Student: The target is bacterial peptidyl-tRNA hydrolase, and the site mixes greasy side chains, charged ones and the exposed backbone of a strand. How does a nanobody cover the grease without stranding the polar groups?

Target: MKMYILVRDDIPLGFAMVAVAHASLAGYLKFQESPEVKEWLSGPFFKAVCKVNPKEFENAKLVPDHVVLTESALGNQEVAIVFKPRIEWPKMFKFLKLYREAPSVSPAGATDA

Starting nanobody: QVQLVESGGGLVQAGGSLRLSCAASGFTISSYSVHWYRQAPGKEREWVAAINASGDRTHYADSVKGRFTISRDNAKNTVYLQMNSLKPEDTAVYYCNVDNRFDLGKLLDYWGQGTQVTVSS

Structure prediction before any mutation:
Amino acid sequence: MKMYILVRDDIPLGFAMVAVAHASLAGYLKFQESPEVKEWLSGPFFKAVCKVNPKEFENAKLVPDHVVLTESALGNQEVAIVFKPRIEWPKMFKFLKLYREAPSVSPAGATDA
Amino acid sequence: QVQLVESGGGLVQAGGSLRLSCAASGFTISSYSVHWYRQAPGKEREWVAAINASGDRTHYADSVKGRFTISRDNAKNTVYLQMNSLKPEDTAVYYCNVDNRFDLGKLLDYWGQGTQVTVSS
């Protein structure tokens, strides 16, 4: 049983990291009374953090029991969506890419430039 | 002033059809995915269907798949639920809802008043 957090692939890494932190809290706050969250907390409360393009993000809104997070510093852009933990996931989740690494290009700040 | 108003419910015999409307005021519904839920007496609210902002993608609960169709008319700021082949177990109050949002440290969660659907055998 996992909590999925989908993060926009077109925002800077610092915003993505903050968005994940906010999403984890918002998801818990919204769904904390549900049997699913209570079961999820009784174990290792796994999370899956995925990187999504704009189309994948909009399609994810068709899945019930979620919270959309916005970022005011990005003009109230939608930056993440978090889902109530569950066992069965729609097929689209099977194809999502985990947020494991940045692109292989050297980021502008890699040398403290 | 943000409102969602459901309408189109009523009493119908099993096998009949109804079309529900969800009209938005105070905001533009075309920017949001919209969900239909229902709640039967003594039961938890259950999800029924969803449509994305552009209207080109939809999803349905297994219990209504093939019988219900969600659609939208963004020019009228309205979302519809066409319900065909109605069964007594479809009897419920039907609600529409837009995406839940977390903004400025609080959850934003807007619901309409609902519309009653009663299916007699």
């Amino acid at each position: 049983m996992k909590m999925y957090i989908l993060v926009r692939d077109d925002i800077p890494l610092g915003f993505a990291m903050v968005a994940v932190a906010h999403a984890s809290l918002a998801g818990y706050l919204k769904f904390q009374e549900s049997p699913e969250v209570k079961e999820w907390l009784s174990g290792p409360f796994f999370k899956a953090v995925c990187k999504v393009n704009p189309k994948e993000f909009e399609n994810a809104k068709l899945v019930p029991d979620h919270v959309v997070l916005t970022e005011s510093a990005l003009g109230n852009q939608e930056v993440a969506i978090v889902f109530k933990p569950r066992i069965e996931w729609p097929k689209m989740f099977k194809f999502l890419k985990l947020y494991r690494e940045a692109p292989s290009v050297s980021p502008a700040g890699a040398t403290d430039a | 002033q943000v409102q969602l108003v459901e309408s189109g419910g009523g009493l119908v015999q099993a096998g009949g059809s109804l079309r529900l409307s969800c009209a938005a005021s105070g905001f533009t519904i075309s920017s949001y995915s919209v969900h239909w839920y229902r709640q039967a007496p003594g039961k938890e609210r259950e999800w029924v269907a969803a449509i994305n902002a552009s209207g080109d993608r939809t999803h349905y609960a297994d219990s209504v798949k093939g019988r219900f169709t969600i659609s939208r008319d963004n020019a009228k700021n309205t979302v519809y639920l066409q319900m065909n082949s109605l069964k007594p177990e479809d009897t419920a109050v039907y609600y529409c809802n837009v995406d839940n949002r977390f903004d400025l440290g609080k959850l934003l969660d807007y619901w309409g008043q609902g519309t009653q659907v009663t299916v007699s055998s």

Tutor: We can take it substitution by substitution, numbering each chain sequentially rather than by an antibody scheme. Every structure here is a model, and every effect on binding is predicted from it rather than measured. Initially, the nanobody's CDR3 pairs with the target's strand at V68, while CDR1 and CDR2 meet the target's K61 and L62.

Student: Take H35→T, at CDR1. The histidine hydrogen-bonds to the backbone of target K61 and rests against L62.

Tutor: Predicted affinity falls sharply, and the variant has no reliable modelled pose. Threonine is probably too short to reach that backbone. The starting design remains the parent sequence.

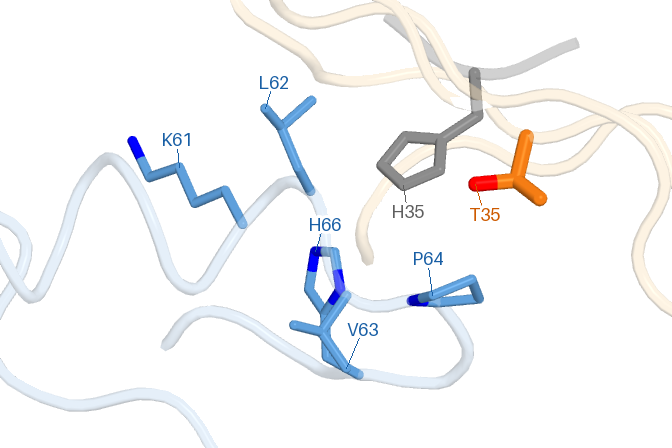
H35→T near target K61 and L62, with the old side chain gray, the new one orange and target residues blue. These views use one predicted model apiece and draw its polar contacts as dashes; the text follows the consensus of the predictions, so the two can differ.

Student: What about N100→Y in CDR3? The asparagine bonds to the backbone of target H66, touches V67 and pairs main chain to main chain with V68.

Tutor: Predicted binding is unchanged, so it isn't kept. Tyrosine loses the H66 bond, retains the others and touches target K30, while binder F102 gains a backbone bond to T70. These may cancel out.

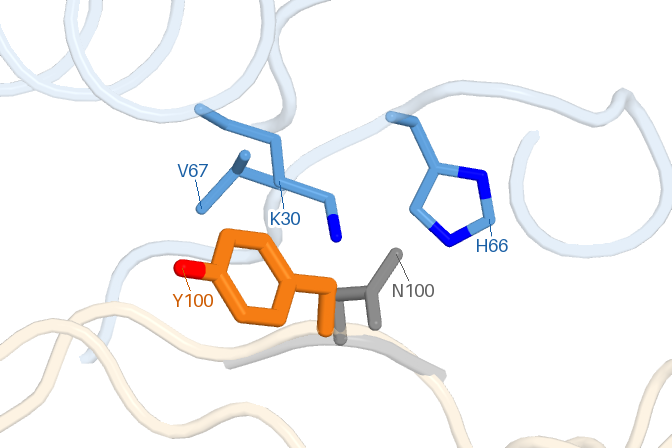
N100→Y with target K30, H66 and V67.

Student: And S33→W? That CDR1 serine lies against target K61.

Tutor: The modelled interaction gets much weaker, with no dependable pose. There is likely no room for an indole so close to the target's helix.

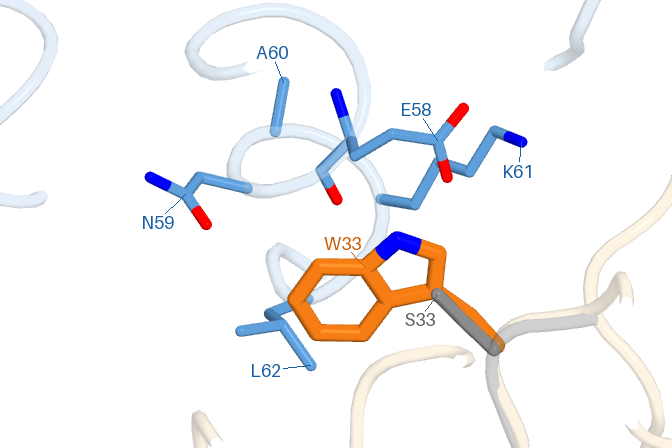
S33→W laid onto the parent's pose, near target N59, K61 and L62.

Student: In CDR2, A50 touches target L62. What does A50→I do?

Tutor: Predicted binding is greatly reduced, and no convincing pose emerges. Isoleucine suits leucine chemically, but its branched bulk may hold the surfaces apart.

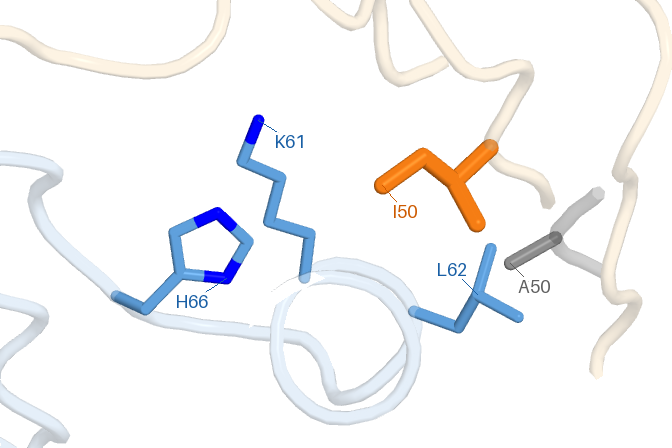
A50→I with target K61, L62 and H66.

Student: CDR3's F102 contacts target A26, L29 and L69, and its backbone bonds to V68. How does F102→L fare?

Tutor: Predicted affinity holds steady, and the parent stays. Leucine keeps L69 and the backbone bond but gives up A26 and L29, and binder S33 leaves K61. The retained contacts may be the ones that matter more.

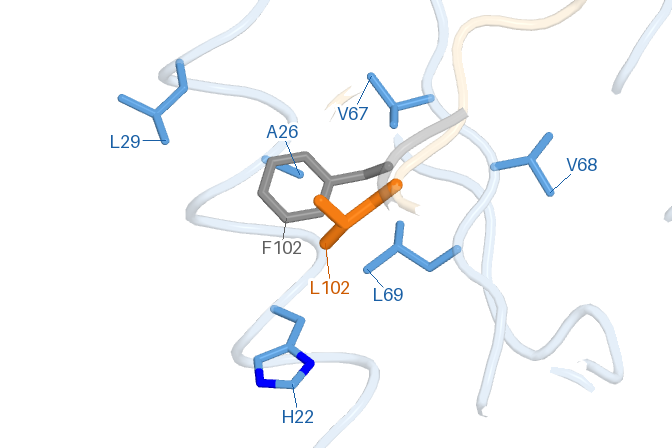
F102→L with target A26, L29, V68 and L69.

Student: D109, also in CDR3, forms a salt bridge with target K30. What about D109→E?

Tutor: Predicted affinity rises, and this becomes the parent sequence. Glutamate keeps the bridge and also lies along K30, while binder R101 gains contact with V68. The extra methylene may ease the fit in this setting.

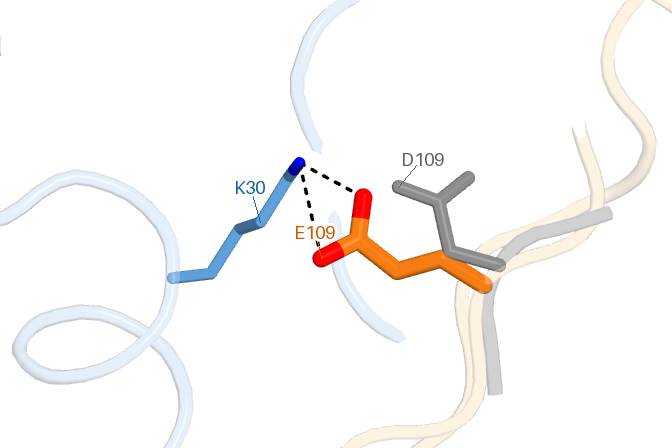
D109→E with target K30.

Student: Consider R101→K/D103→S/L108→P/E109→D, all in CDR3. R101 bridges to target E78 and touches V68, near the like-charged K61. D103 bonds to T70, L108 has no lasting contact, and E109 pairs with K30.

Tutor: Predicted binding drops steeply, leaving no trustworthy pose. Lysine could weaken the bridge or proline could distort the loop, but no single substitution can be blamed.

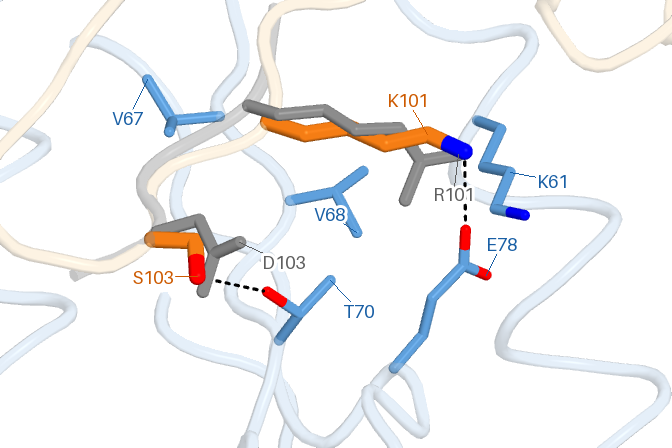
R101→K/D103→S with target K61, V68, T70 and E78.

Student: What of D103→N alone, at the residue bonded to target T70?

Tutor: The modelled interaction gets stronger, so it is carried forward. Asparagine packs against T70 and bonds to both T70 and N76, and binder F102 adds a backbone bond to T70. An amide can donate as well as accept hydrogen bonds, which probably suits these neutral polar partners.

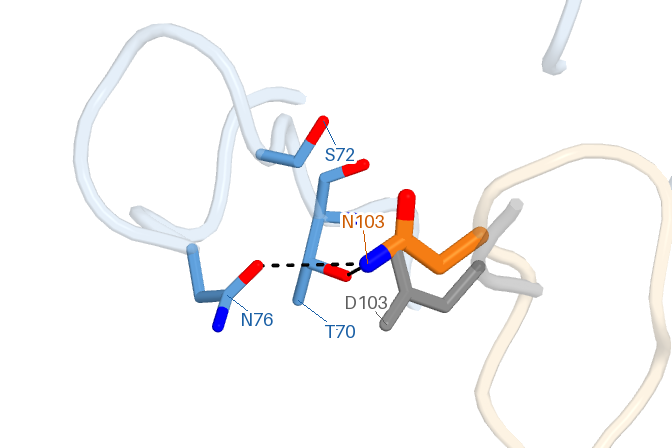
D103→N with target T70, S72 and N76.

Student: And N100→A? The asparagine still has its contacts with target H66, V67 and V68.

Tutor: Predicted binding is improved, giving a new parent sequence. Alanine drops the H66 bond, keeps V67 and the V68 pairing, and touches K30. Binder D99 shifts its packing from K61 to H66, and binder N52 leaves L62. Tyrosine also managed without the side-chain bond, so the backbone pairing seems to count for more.

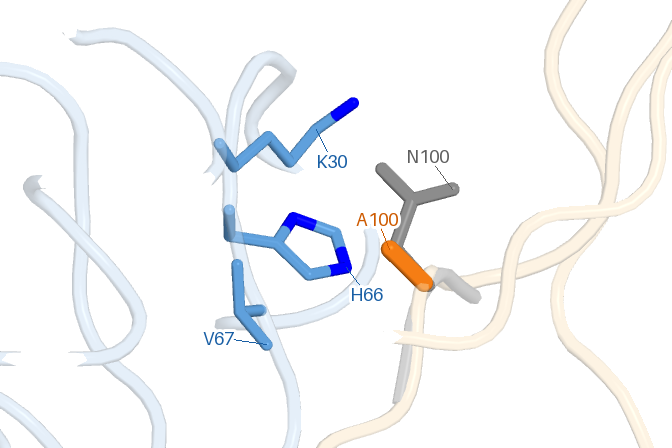
N100→A with target K30, H66 and V67.

Student: Binder S33 now only grazes target K61. What does S33→A bring?

Tutor: No real change in predicted affinity, and it is set aside. Alanine sits against K61, while binder N103 stops packing against T70. Given the tryptophan result, small size appears more important than the hydroxyl.

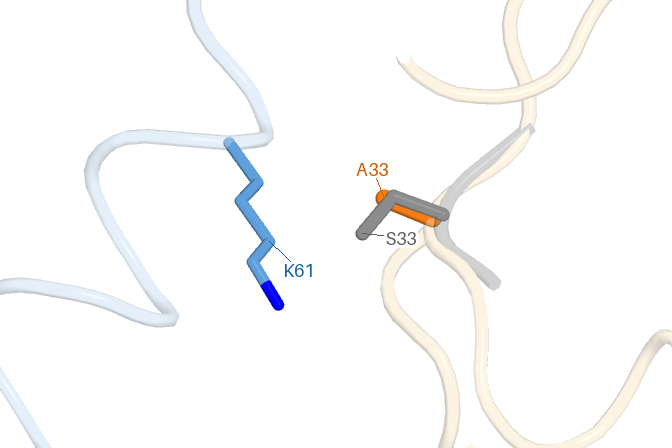
S33→A with target K61.

Student: How about L107→P? This CDR3 leucine lies on target K30 and V67.

Tutor: Predicted affinity falls a long way. Proline leaves V67 and scarcely reaches K30. Binder S33 regains K61, but N103 loses its T70 packing and N76 bond. Proline likely both removes hydrophobic cover and bends the loop.

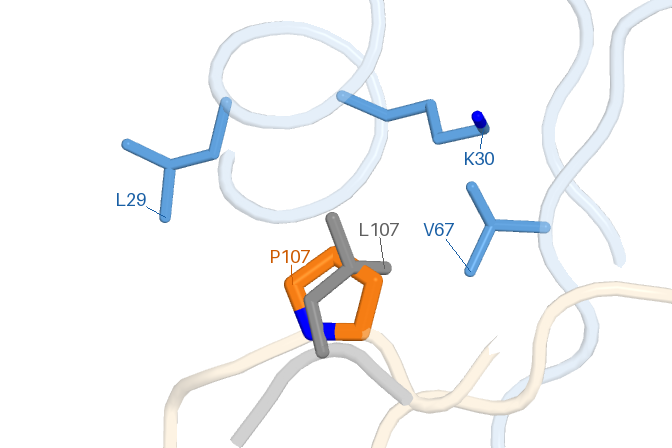
L107→P with target L29, K30 and V67.

Student: Take S33→A/H59→E/L104→G/E109→D. S33 brushes target K61, CDR2's H59 brushes L62, CDR3's L104 brushes S72, and E109 bridges to K30.

Tutor: Together they strengthen the modelled interaction, and all enter the parent sequence. A33 packs against K61, E59 against L62, and D109 against K30 with its bridge intact; G104 makes no stable contact. Binder N52 returns to L62, and framework Y37 touches P64 and bonds to the backbone of D65, though N103 loses its T70 packing and N76 bond. Broader contact may explain the gain, but the credit belongs to the set, which even reverses the earlier substitution at 109.

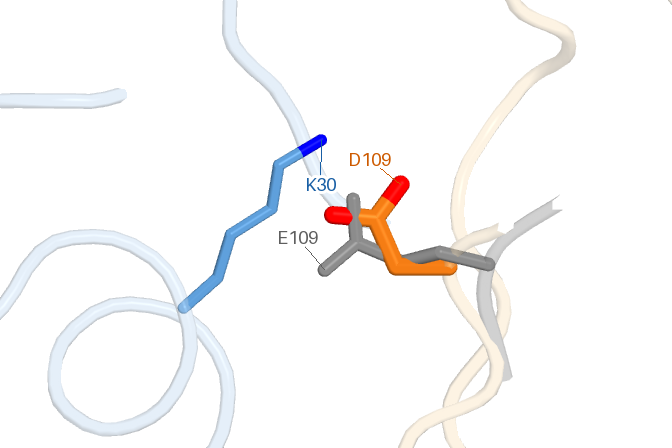
E109→D with target K30.

Student: What about S31→T, at a CDR1 position with no regular target contact?

Tutor: Predicted binding is unchanged. Threonine also stays clear of the target, and binder H35 loses a contact with P64 at no evident cost. The parent stands.

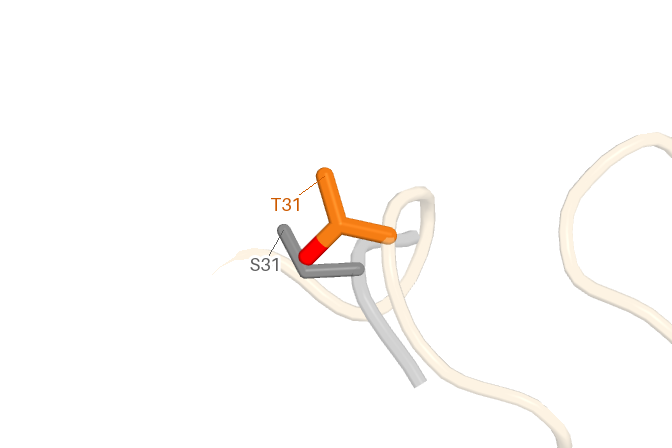
S31→T, with no target residue close enough to draw.

Student: S54→K adds a charge in CDR2, where the serine has no steady partner. What happens?

Tutor: The modelled interaction is about as strong as before, so serine stays. Lysine finds no partner either and presumably faces solvent.

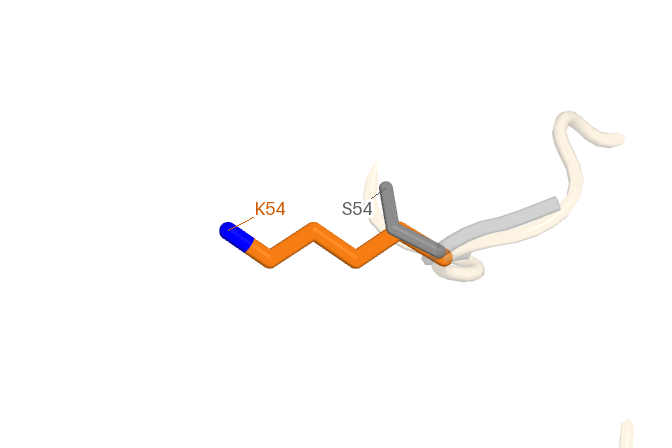
S54→K, with no target residue near enough to show.

Student: And T28→S, at a CDR1 threonine that sits off the interface?

Tutor: Predicted affinity stays level, and threonine is retained. Serine is likewise out of contact, so the methyl group probably does little for binding.

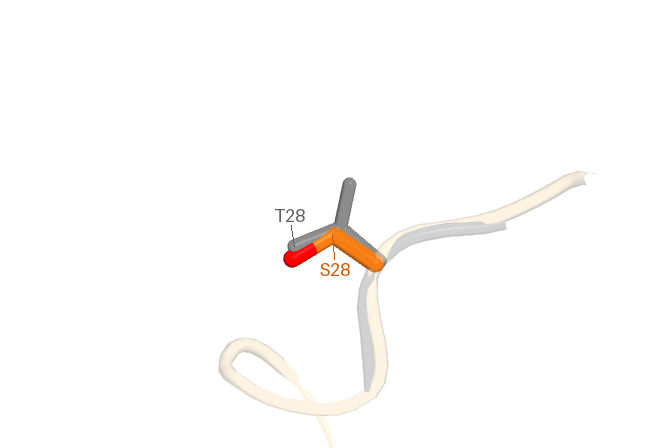
T28→S, with no target residue within drawing range.

Student: H35 bonds to the backbone of target K61 and now touches both L62 and P64. What does H35→Y do?

Tutor: It leaves predicted binding unchanged and isn't adopted. Tyrosine keeps the K61 bond and trades L62 and P64 for packing and a hydrogen bond with H66. Binder A33 loses K61, and Y37 loses P64. Set beside threonine, this suggests the position needs a polar group with reach.

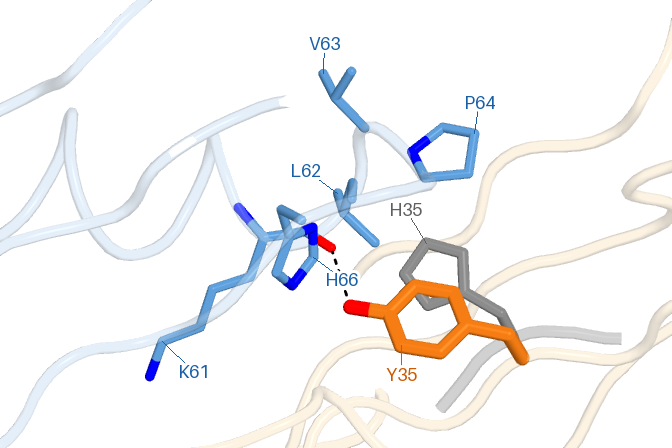
H35→Y with target K61, L62, P64 and H66.

Student: Consider H35→V/A50→M/D99→E/L107→Q. H35 has those same contacts, and A50 touches target L62. CDR3's D99 bonds to H66 and packs against it, K61 and V68, while L107 covers L29, K30 and V67.

Tutor: Predicted binding is heavily reduced, and the pose moves. V35 has no persistent contact, and Q107 only skims the hydrophobic patch. M50 still touches L62, and E99 keeps H66 and V68, but binder A33 and Y37 lose their contacts. The losses at 35 and 107 echo earlier variants, though neither is isolated here.

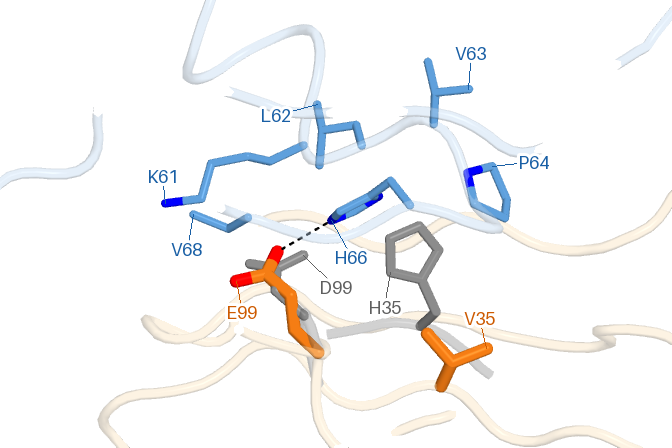
D99→E/H35→V with target K61, L62, H66 and V68.

Student: What about A100→L? The alanine touches target K30 and V67 and pairs with the backbone of V68.

Tutor: The modelled interaction weakens greatly. Leucine keeps those contacts, but its binder neighbours suffer: D99 loses its bond to H66, N103 its bond to S72, and L107 its hold on V67. Size alone can't explain this, since tyrosine was tolerated in an earlier parent. Leucine's branched shape may crowd the loop.

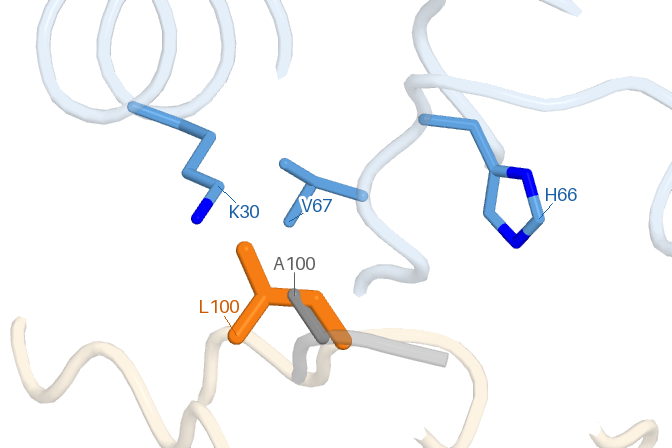
A100→L with target K30, H66 and V67.

Student: And I51→G in CDR2, where the isoleucine hardly reaches target L62?

Tutor: Predicted affinity is essentially the same, so isoleucine stays. Glycine is equally marginal at L62. Binder Y37 loses P64 and D65, which suggests those contacts are dispensable.

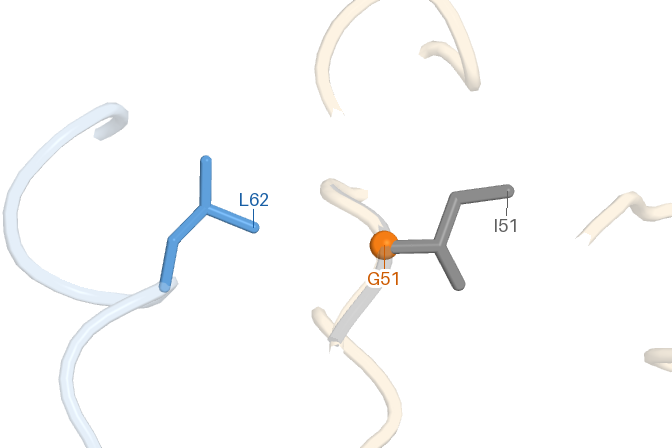
I51→G with target L62.

Student: Which design comes out best overall?

Tutor: The one carrying S33→A/H59→E/N100→A/D103→N/L104→G, with position 109 back at aspartate. Its predicted binding is greatly improved over the start, and its interface is modelled with confidence.

Final nanobody: QVQLVESGGGLVQAGGSLRLSCAASGFTISSYAVHWYRQAPGKEREWVAAINASGDRTEYADSVKGRFTISRDNAKNTVYLQMNSLKPEDTAVYYCNVDARFNGGKLLDYWGQGTQVTVSS

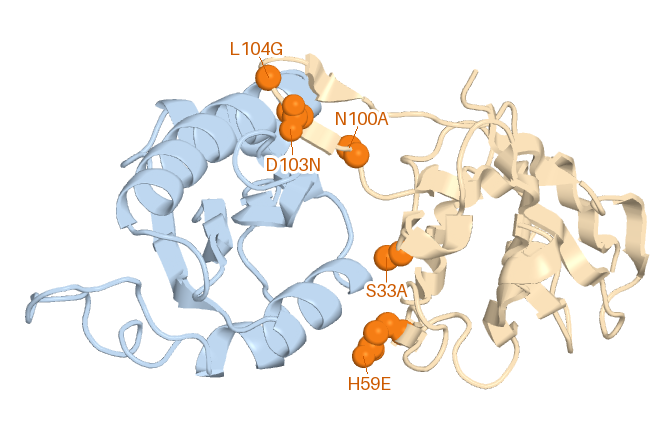
The final complex, with the target pale blue, the binder pale orange and side chains that differ from the start as orange spheres.

Student: So what does this target want from a binder?

Tutor: The predictions favor a CDR3 whose backbone pairs with target V68 and T70 through binder positions 100 and 102. They prefer alanine at 100, phenylalanine or leucine at 102, and asparagine at 103 for the polar patch around T70. Leucine at 107 covers target L29, K30 and V67, and an acid at 109 meets K30. Binder D99 bonds to H66 and R101 bridges to E78, though neither was varied alone.

Around target K61 and L62, they favor small residues at binder 33 and 50, and histidine or tyrosine at 35. The framework adds Y37 and W47 against target P64 and an R45 salt bridge to D65, while binder 28, 31, 51 and 54 appear tolerant. The predictions argue against bulk at 33 or 50, a short side chain at 35, leucine at 100 and proline at 107.